# Nanobody substitutions against a DNA methyltransferase

The target was a DNA methyltransferase from the Terrabacteria group, possibly a single domain of it.

Target sequence: MDRALAARMLEVVQDIPPGRVATYGDVAARAGSASPRFAGWVLAHLSDETTPWHRVIRADGRLVAALREEQSRRLRTEGVPVDDGRVDLAHYRLRE

Starting nanobody, numbered sequentially along the chain: QVQLQESGGGLVQPGGSLRLSCAASGRTISDYDISWFRQAPGKEREFVATAMWDGDERFYADSVQGRFTVSRDNAKNTVYLQMNSLKPEDTAVYYCAIVLLKSGSGYLAYWGQGTQVTVSS

Predicted structure:
């Protein structure tokens, strides 16, 4: 397991401000990786209670199905609407 | 809604091999990463391997790298852990899981019931 890359991915996630979202591909790219799959693995296995994992979503704007209720709640608290398990990436995606 | 059942554990001599199976029911595994964990007596449950749902990426704990291989058969809704060159230190209950999120010291996950692997002379 690439521990240095995992740490960089967690740092990217920590820097997503409330009210914005990023895709798994965005997290990977900003950490210097071509693997959105590893970013998903890192969030699932290496998050802690301070990690804003809820701000990371799929490229099609959908939430993680099994976590949909909790992820929606956290996003809505931060002013990000969720409709039928989907976020409007055009409006809320982290810029750059 | 998903149930995971491990099988294939047993007693084996050092240097031997075993193949564990993780059969899923209630949902197809085609969209899920499946992970193997193990827990030795008196120790914390530890990560072993992940088979990514698309089959291109596999992650291994350093202690098993090069000896264990994880694979999946989506048509059978099953993931396998091939364990070669087994050592006494590999003795544990092996669990398969769909990990949703790590939470504090534990995991929010769907867990199997576990299968015992014992490596002893």
């Amino acid at each position: 397991m690439d521990r240095a890359l995992a740490a960089r991915m967690l740092e990217v996630v920590q820097d997503i401000p409330p009210g914005r979202v990023a895709t798994y591909g965005d997290v990977a790219a900003r950490a210097g990786s071509a693997s959105p799959r590893f970013a998903g693995w890192v969030l699932a296995h290496l998050s802690d209670e301070t990690t804003p994992w809820h701000r990371v979503i799929r490229a099609d704007g959908r939430l993680v199905a099994a976590l949909r209720e909790e992820q929606s709640r956290r996003l809505r608290t931060e002013g990000v609407p969720v409709d039928d398990g989907r976020v409007d990436l055009a409006h809320y995606r982290l810029r750059e | 809604q998903v149930q995971l059942q491990e099988s294939g554990g047993g007693l084996v001599q050092p240097g031997g091999s075993l193949r564990l199976s993780c059969a899923a029911s209630g949902r197809t595994i085609s969209d899920y990463d499946i992970s193997w964990f193990r827990q030795a007596p008196g120790k914390e449950r530890e990560f072993v391997a992940t088979a990514m749902w698309d089959g291109d990426e596999r992650f291994y704990a350093d202690s098993v790298q090069g000896r264990f291989t994880v694979s999946r058969d989506n048509a059978k809704n099953t993931v396998y852990l091939q364990m070669n060159s087994l050592k006494p230190e590999d003795t544990a209950v092996y669990y398969c899981a769909i990990v949703l999120l790590k939470s504090g010291s534990g995991y929010l996950a769907y867990w199997g019931q576990g299968t015992q692997v014992t490596v002893s002379s």

All structures and binding outcomes here were computed, not measured.

## Round 1: L100V/L101F

In the nanobody's CDR3, L100 rested against target A66 and L101 against target W53. Predicted affinity fell, and the starting design remained the incumbent. V100 shifted to target L67, while F101 only grazed target L43, A44 and W53. The pair probably fitted less snugly, though neither substitution could be blamed alone.

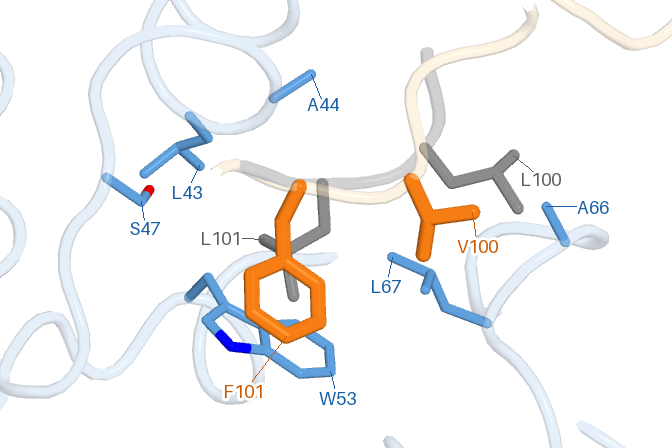
L100V/L101F by target L43, A44, S47, W53, A66 and L67, with old side chains gray, new ones orange and target residues blue. Here and below, any dashes link polar atoms that lie close in one sampled model; the text goes by what most predictions agree on, which may be fewer bonds.

## Round 2: F59V

F59 in CDR2 lay against target F38 and W41. Predicted affinity rose, making this the new incumbent. Valine kept both contacts, binder M52 reached target F38, and binder Y60 and D62 hydrogen-bonded to the backbone of target M1. The smaller side chain may have let this edge of the nanobody settle closer.

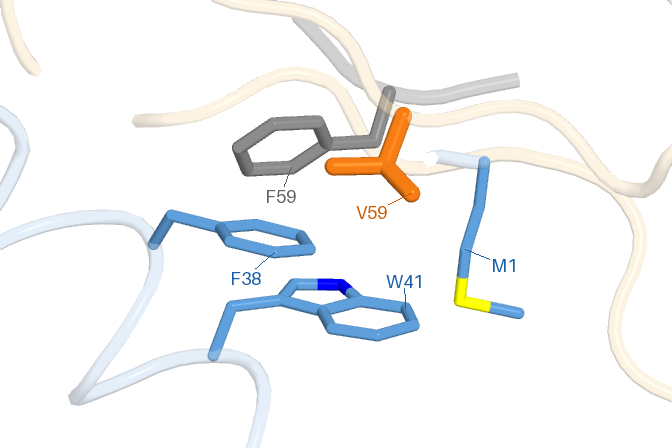
F59V with target M1, F38 and W41.

## Round 3: V59F/L101I

V59 contacted target F38 and W41, while L101 now touched target W53 and L67. The calculation disfavored the pair. I101 kept its partners and added target S47, but binder M52 lost target F38 and binder Y60 lost its bond to target M1. Restoring the ring at 59 plausibly undid the closer fit.

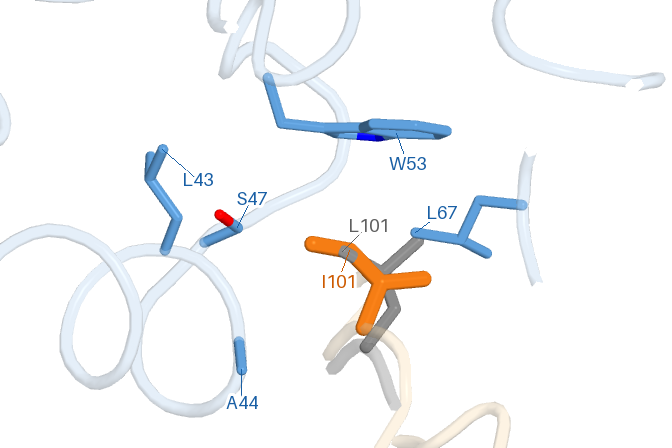
L101I with target L43, A44, S47, W53 and L67.

## Round 4: M52W/L101F

M52 in CDR2 sat against target R37, F38 and W41, and L101 against target W53 and L67. This variant was predicted to bind far worse. W52 kept all three partners and binder D33 gained a salt bridge to target R37, but F101 lost target L67 and binder L100 lost target A66. Two enlarged side chains may have displaced CDR3.

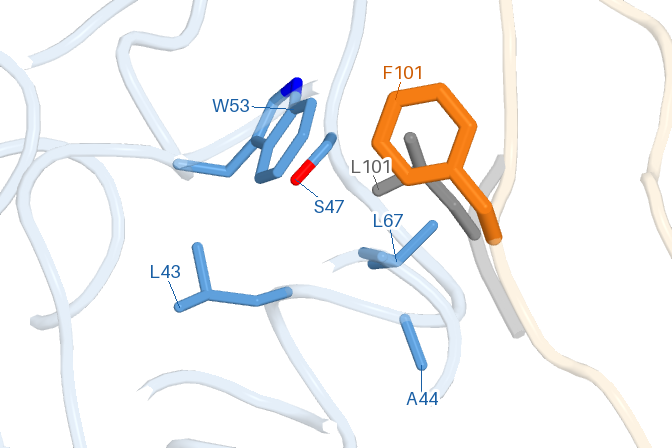
L101F with target L43, A44, S47, W53 and L67.

## Round 5: L108I

L108 in CDR3 only brushed target L67. The substitution was predicted to be harmless, and the incumbent stayed. I108 made no lasting contact, and binder W53 slipped off target R37. Position 108 seemed too peripheral for this small change in shape to matter.

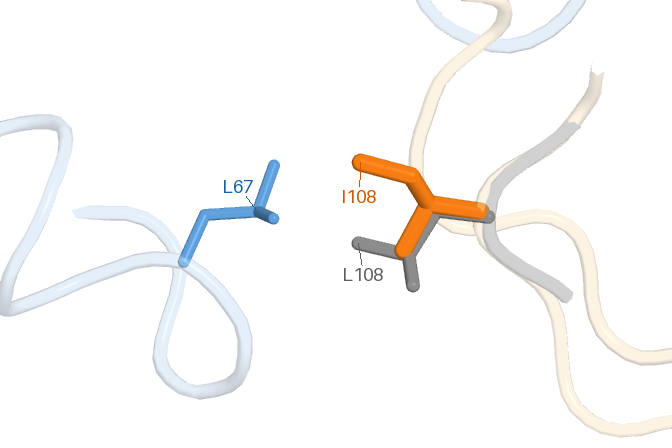
L108I with target L67.

## Round 6: E57D/L100R

E57 in CDR2 hydrogen-bonded to target S35, and L100 contacted target A66. Together the substitutions were expected to hurt. The shorter D57 scarcely reached target S35 and R37, R100 hydrogen-bonded to the backbone of target A66, and binder Y107 met target H45. Trading nonpolar packing for a charged group at 100 may have been costly, but it was not tested separately.

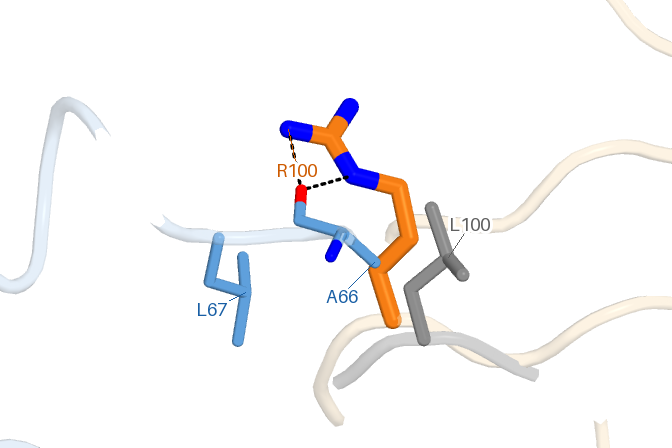
L100R with target A66 and L67.

## Round 7: T50I

T50 in CDR2 both pressed against target W41 and hydrogen-bonded to it. Predicted affinity fell sharply, and no reliable binding pose emerged. Isoleucine shares threonine's branching but is larger and has no hydroxyl, so a lost hydrogen bond, crowding or both could have been responsible.

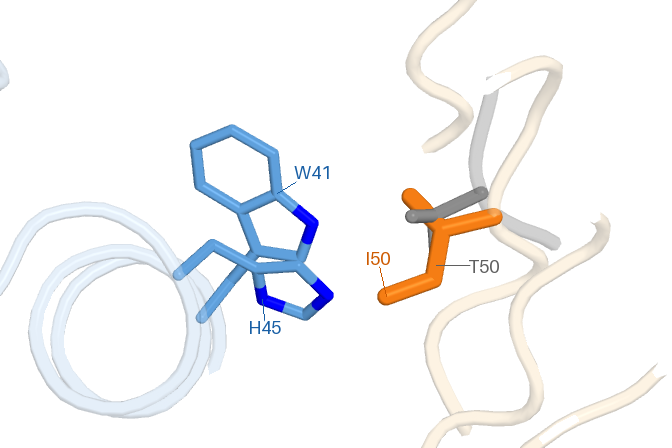
T50I with target W41 and H45.

## Round 8: M52W

M52, which touched target R37, F38 and W41, was now replaced on its own. The variant was predicted to bind worse. Tryptophan reached the same residues, so the contacts did not explain the result, though its double ring may have fitted awkwardly. The drop was smaller than in round 4, suggesting that L101F had added to that loss.

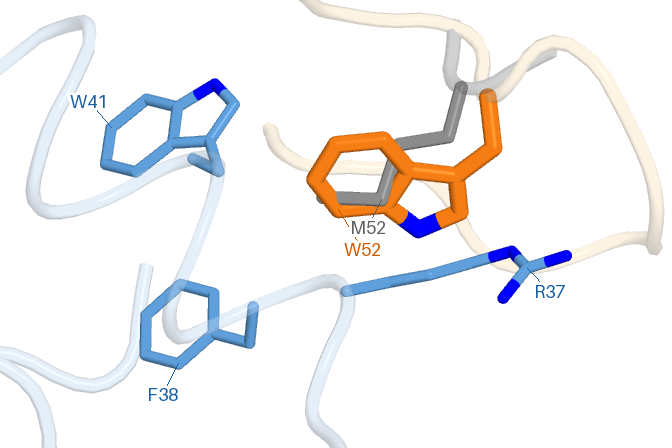
M52W with target R37, F38 and W41.

## Round 9: T50N/L100S

T50 supplied packing and a hydrogen bond to target W41, while L100 lay on target A66. The pair was predicted to be very harmful, leaving the binding pose uncertain. Asparagine can hydrogen-bond, but with a different geometry from threonine, and serine offers little nonpolar surface. Either could have contributed.

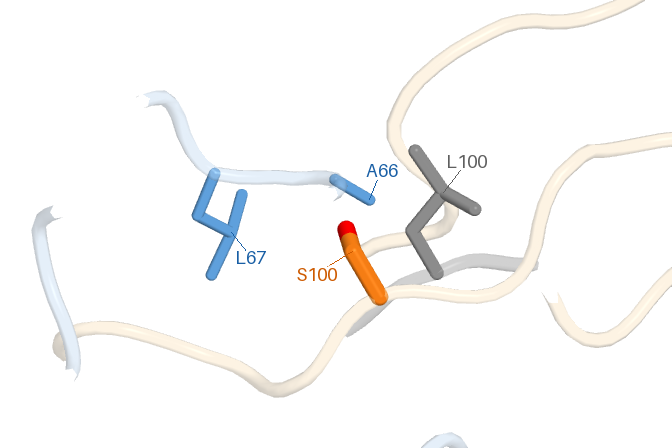
L100S with target A66 and L67.

## Round 10: E57I

E57 made a hydrogen bond to target S35. Predicted affinity held about level, so the incumbent was retained. I57 leaned on target R37 instead, and binder D33 formed a salt bridge with that arginine. The original bond appeared dispensable, perhaps because these contacts compensated.

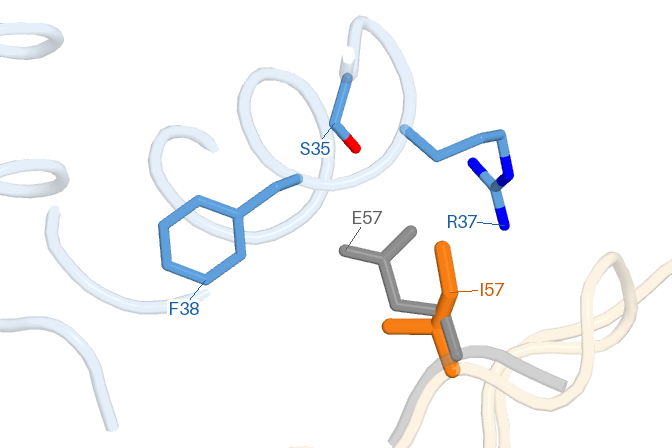
E57I with target S35, R37 and F38.

## Round 11: S35N/L101Y

Binder S35 in CDR1 hydrogen-bonded to target H45, and L101 contacted target W53 and L67. The calculation disfavored this combination. Both new residues kept those interactions, while the salt bridge to target R37 passed from binder D54 to D33. These contacts offered no clear cause, although both larger side chains could have strained the fit.

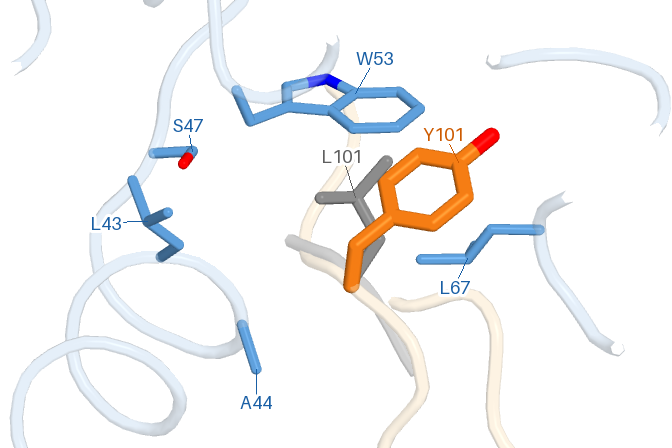
L101Y with target L43, A44, S47, W53 and L67.

## Round 12: T50R

T50, the hydrogen-bonding partner of target W41, was exchanged for arginine. The substitution was expected to hurt badly, and the complex could not be modelled with confidence. A long, charged side chain probably could not occupy a site suited to a small hydroxyl-bearing one.

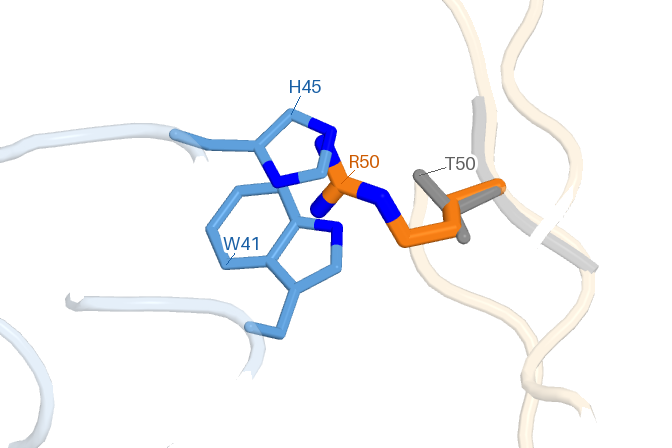
T50R laid onto the earlier design's pose, with target W41 and H45.

## Round 13: D54G/G104P

D54 in CDR2 formed a salt bridge with target R37, and G104 in CDR3 barely reached target E49. The pair was predicted to be harmless and was not carried forward. The backbones of binder G54 and W53 hydrogen-bonded to target R37, P104 rested on target E49, and binder Y107 touched target H45. These gains may have offset the lost salt bridge.

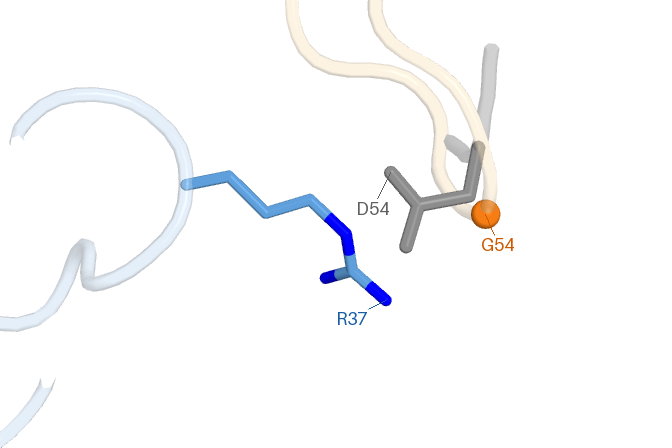
D54G with target R37.

## Round 14: L100F

L100 sat against target A66. The calculation favored the substitution, and the variant became the incumbent. F100 had the same partner, so no new contact accounted for the gain. A broad ring may have covered the small, nonpolar alanine more fully.

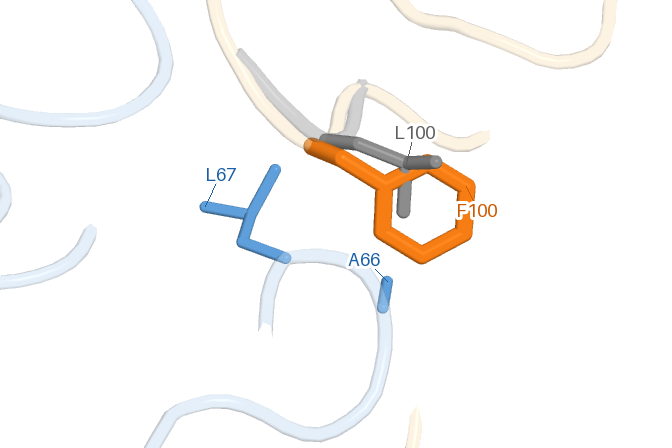
L100F with target A66 and L67.

## Round 15: M52L/W53R

M52 contacted target R37, F38 and W41, and its CDR2 neighbor, binder W53, lay against target R37. Predicted affinity rose, and both substitutions entered the incumbent. L52 kept target R37 and W41 but lost F38, while R53 lay against target R37 despite their shared positive charge. The contacts did not explain the gain, and neither substitution could be credited alone. Nearby binder D54 may have softened the repulsion.

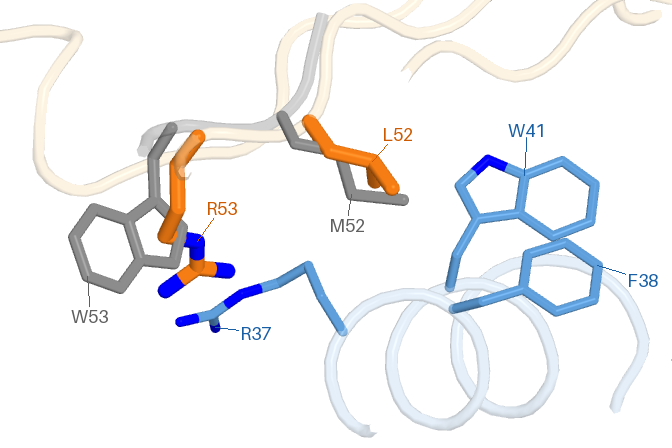
M52L/W53R with target R37, F38 and W41.

## Round 16: D54N

D54 was still paired by charge with target R37. The variant was predicted to bind about as well, leaving the incumbent in place. Neutral N54 simply rested against the arginine. As in round 13, the salt bridge seemed replaceable, possibly because water competes for charges at an interface's edge.

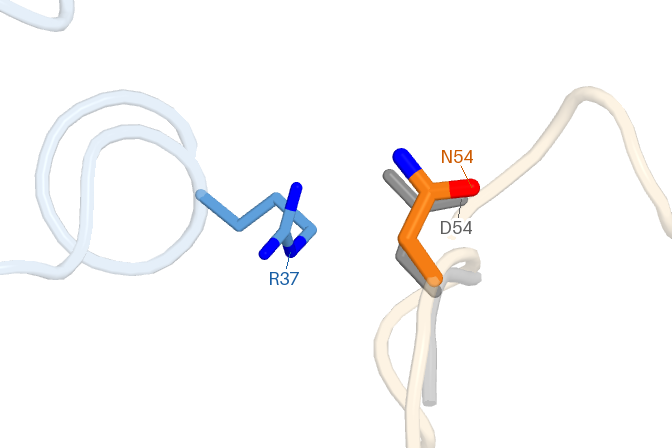
D54N with target R37.

## Round 17: L52F

L52 touched target R37 and W41. Predicted affinity was essentially unchanged, and leucine was kept. F52 held both contacts and binder F37 reached target H45, but binder S35 lost its bond to target H45 and binder R53 left target R37. The site apparently had room for a single ring, with gains and losses balancing.

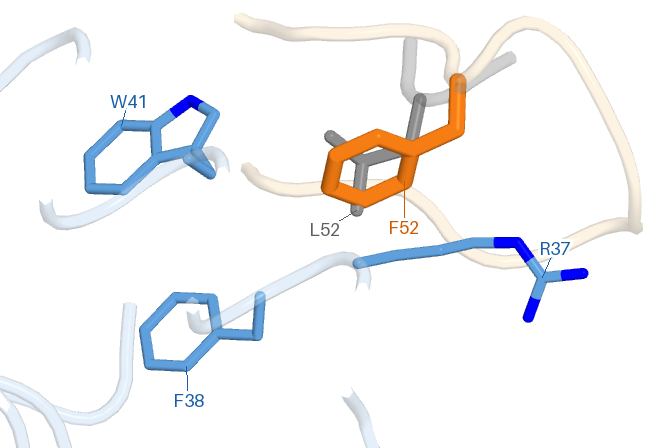
L52F with target R37, F38 and W41.

## Round 18: L52M/V59F

L52 contacted target R37 and W41, while V59 contacted target M1, F38 and W41. Returning both to their starting identities was predicted to be harmful. M52 kept leucine's partners, but F59 lost target M1, as did the hydrogen bond from binder D62, although binder F47 now touched M1. This echoed round 3, again suggesting that a ring at 59 disturbed contact with the target's N-terminus.

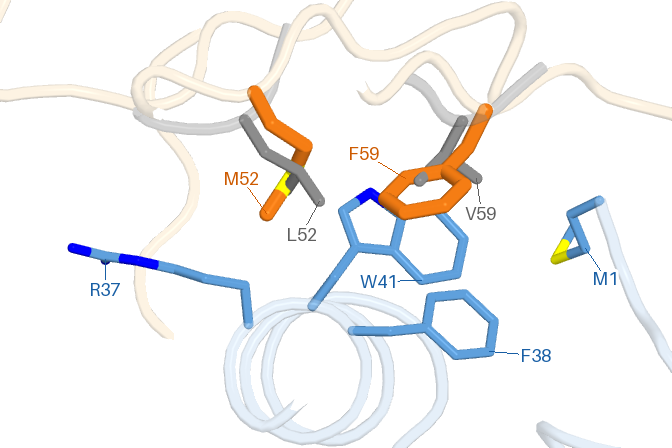
L52M/V59F with target M1, R37, F38 and W41.

## Round 19: D33G/E57K

D33 in CDR1 only grazed target R37, and E57 hydrogen-bonded to target S35. Predicted affinity fell steeply, and no dependable pose remained. Removing two acids and adding a lysine may have made this region too positive for target R37, though glycine could also have loosened CDR1.

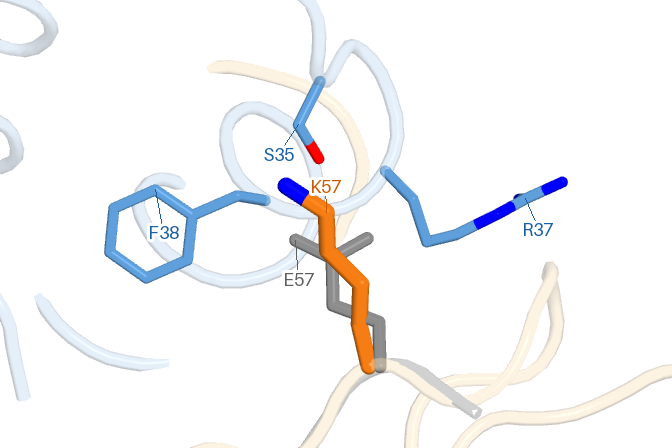
E57K laid onto the earlier design's pose, with target S35, R37 and F38.

## The final design and what the target wants

The best design was the incumbent from round 15, carrying M52L/W53R/F59V/L100F. It was predicted to bind far better than the starting nanobody, with a confidently modelled interface.

Final sequence: QVQLQESGGGLVQPGGSLRLSCAASGRTISDYDISWFRQAPGKEREFVATALRDGDERVYADSVQGRFTVSRDNAKNTVYLQMNSLKPEDTAVYYCAIVFLKSGSGYLAYWGQGTQVTVSS

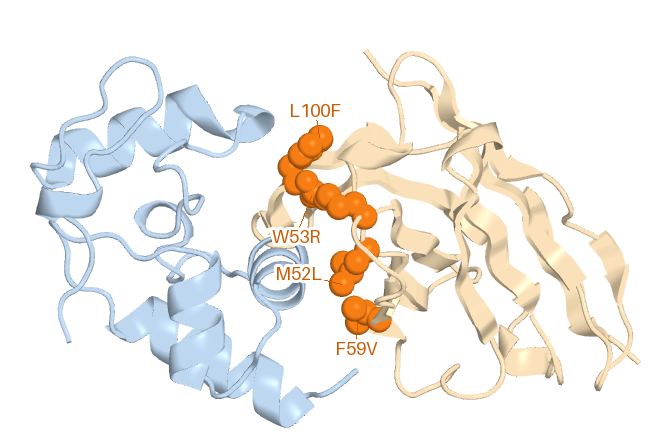
The whole final complex, with the target pale blue, the nanobody pale orange and side chains that differ from the start as orange spheres.

The modelled interface centered on the target helix bearing R37, F38, W41, A44 and H45. Binder F47, T50, L52 and V59 gathered around target W41, and binder S35, F47, V99 and K102 engaged target H45, with K102 also making a backbone hydrogen bond to target A44. Apart from S35N, tried only in a pair, the H45 partners went untested.

The predictions favored keeping threonine at binder position 50, since every variant replacing it lost a reliable pose. At 59 they favored compact valine over phenylalanine, alongside bonds from binder Y60 and D62 to target M1 and a salt bridge from D62 to target R3. Position 52 accepted leucine or phenylalanine, while tryptophan was disfavored.

In CDR3, the predictions favored phenylalanine at 100 over target A66, and keeping leucine at 101 against target W53 and L67. Smaller or charged residues at 100 and all replacements at 101 appeared only in disfavored pairs, so their individual costs remained uncertain.

Around target R37, the predictions tolerated losing the acid at binder 54 or 57 separately, and favored R53 together with L52. They strongly disfavored D33G/E57K, which suggested avoiding a large shift toward positive charge near that arginine.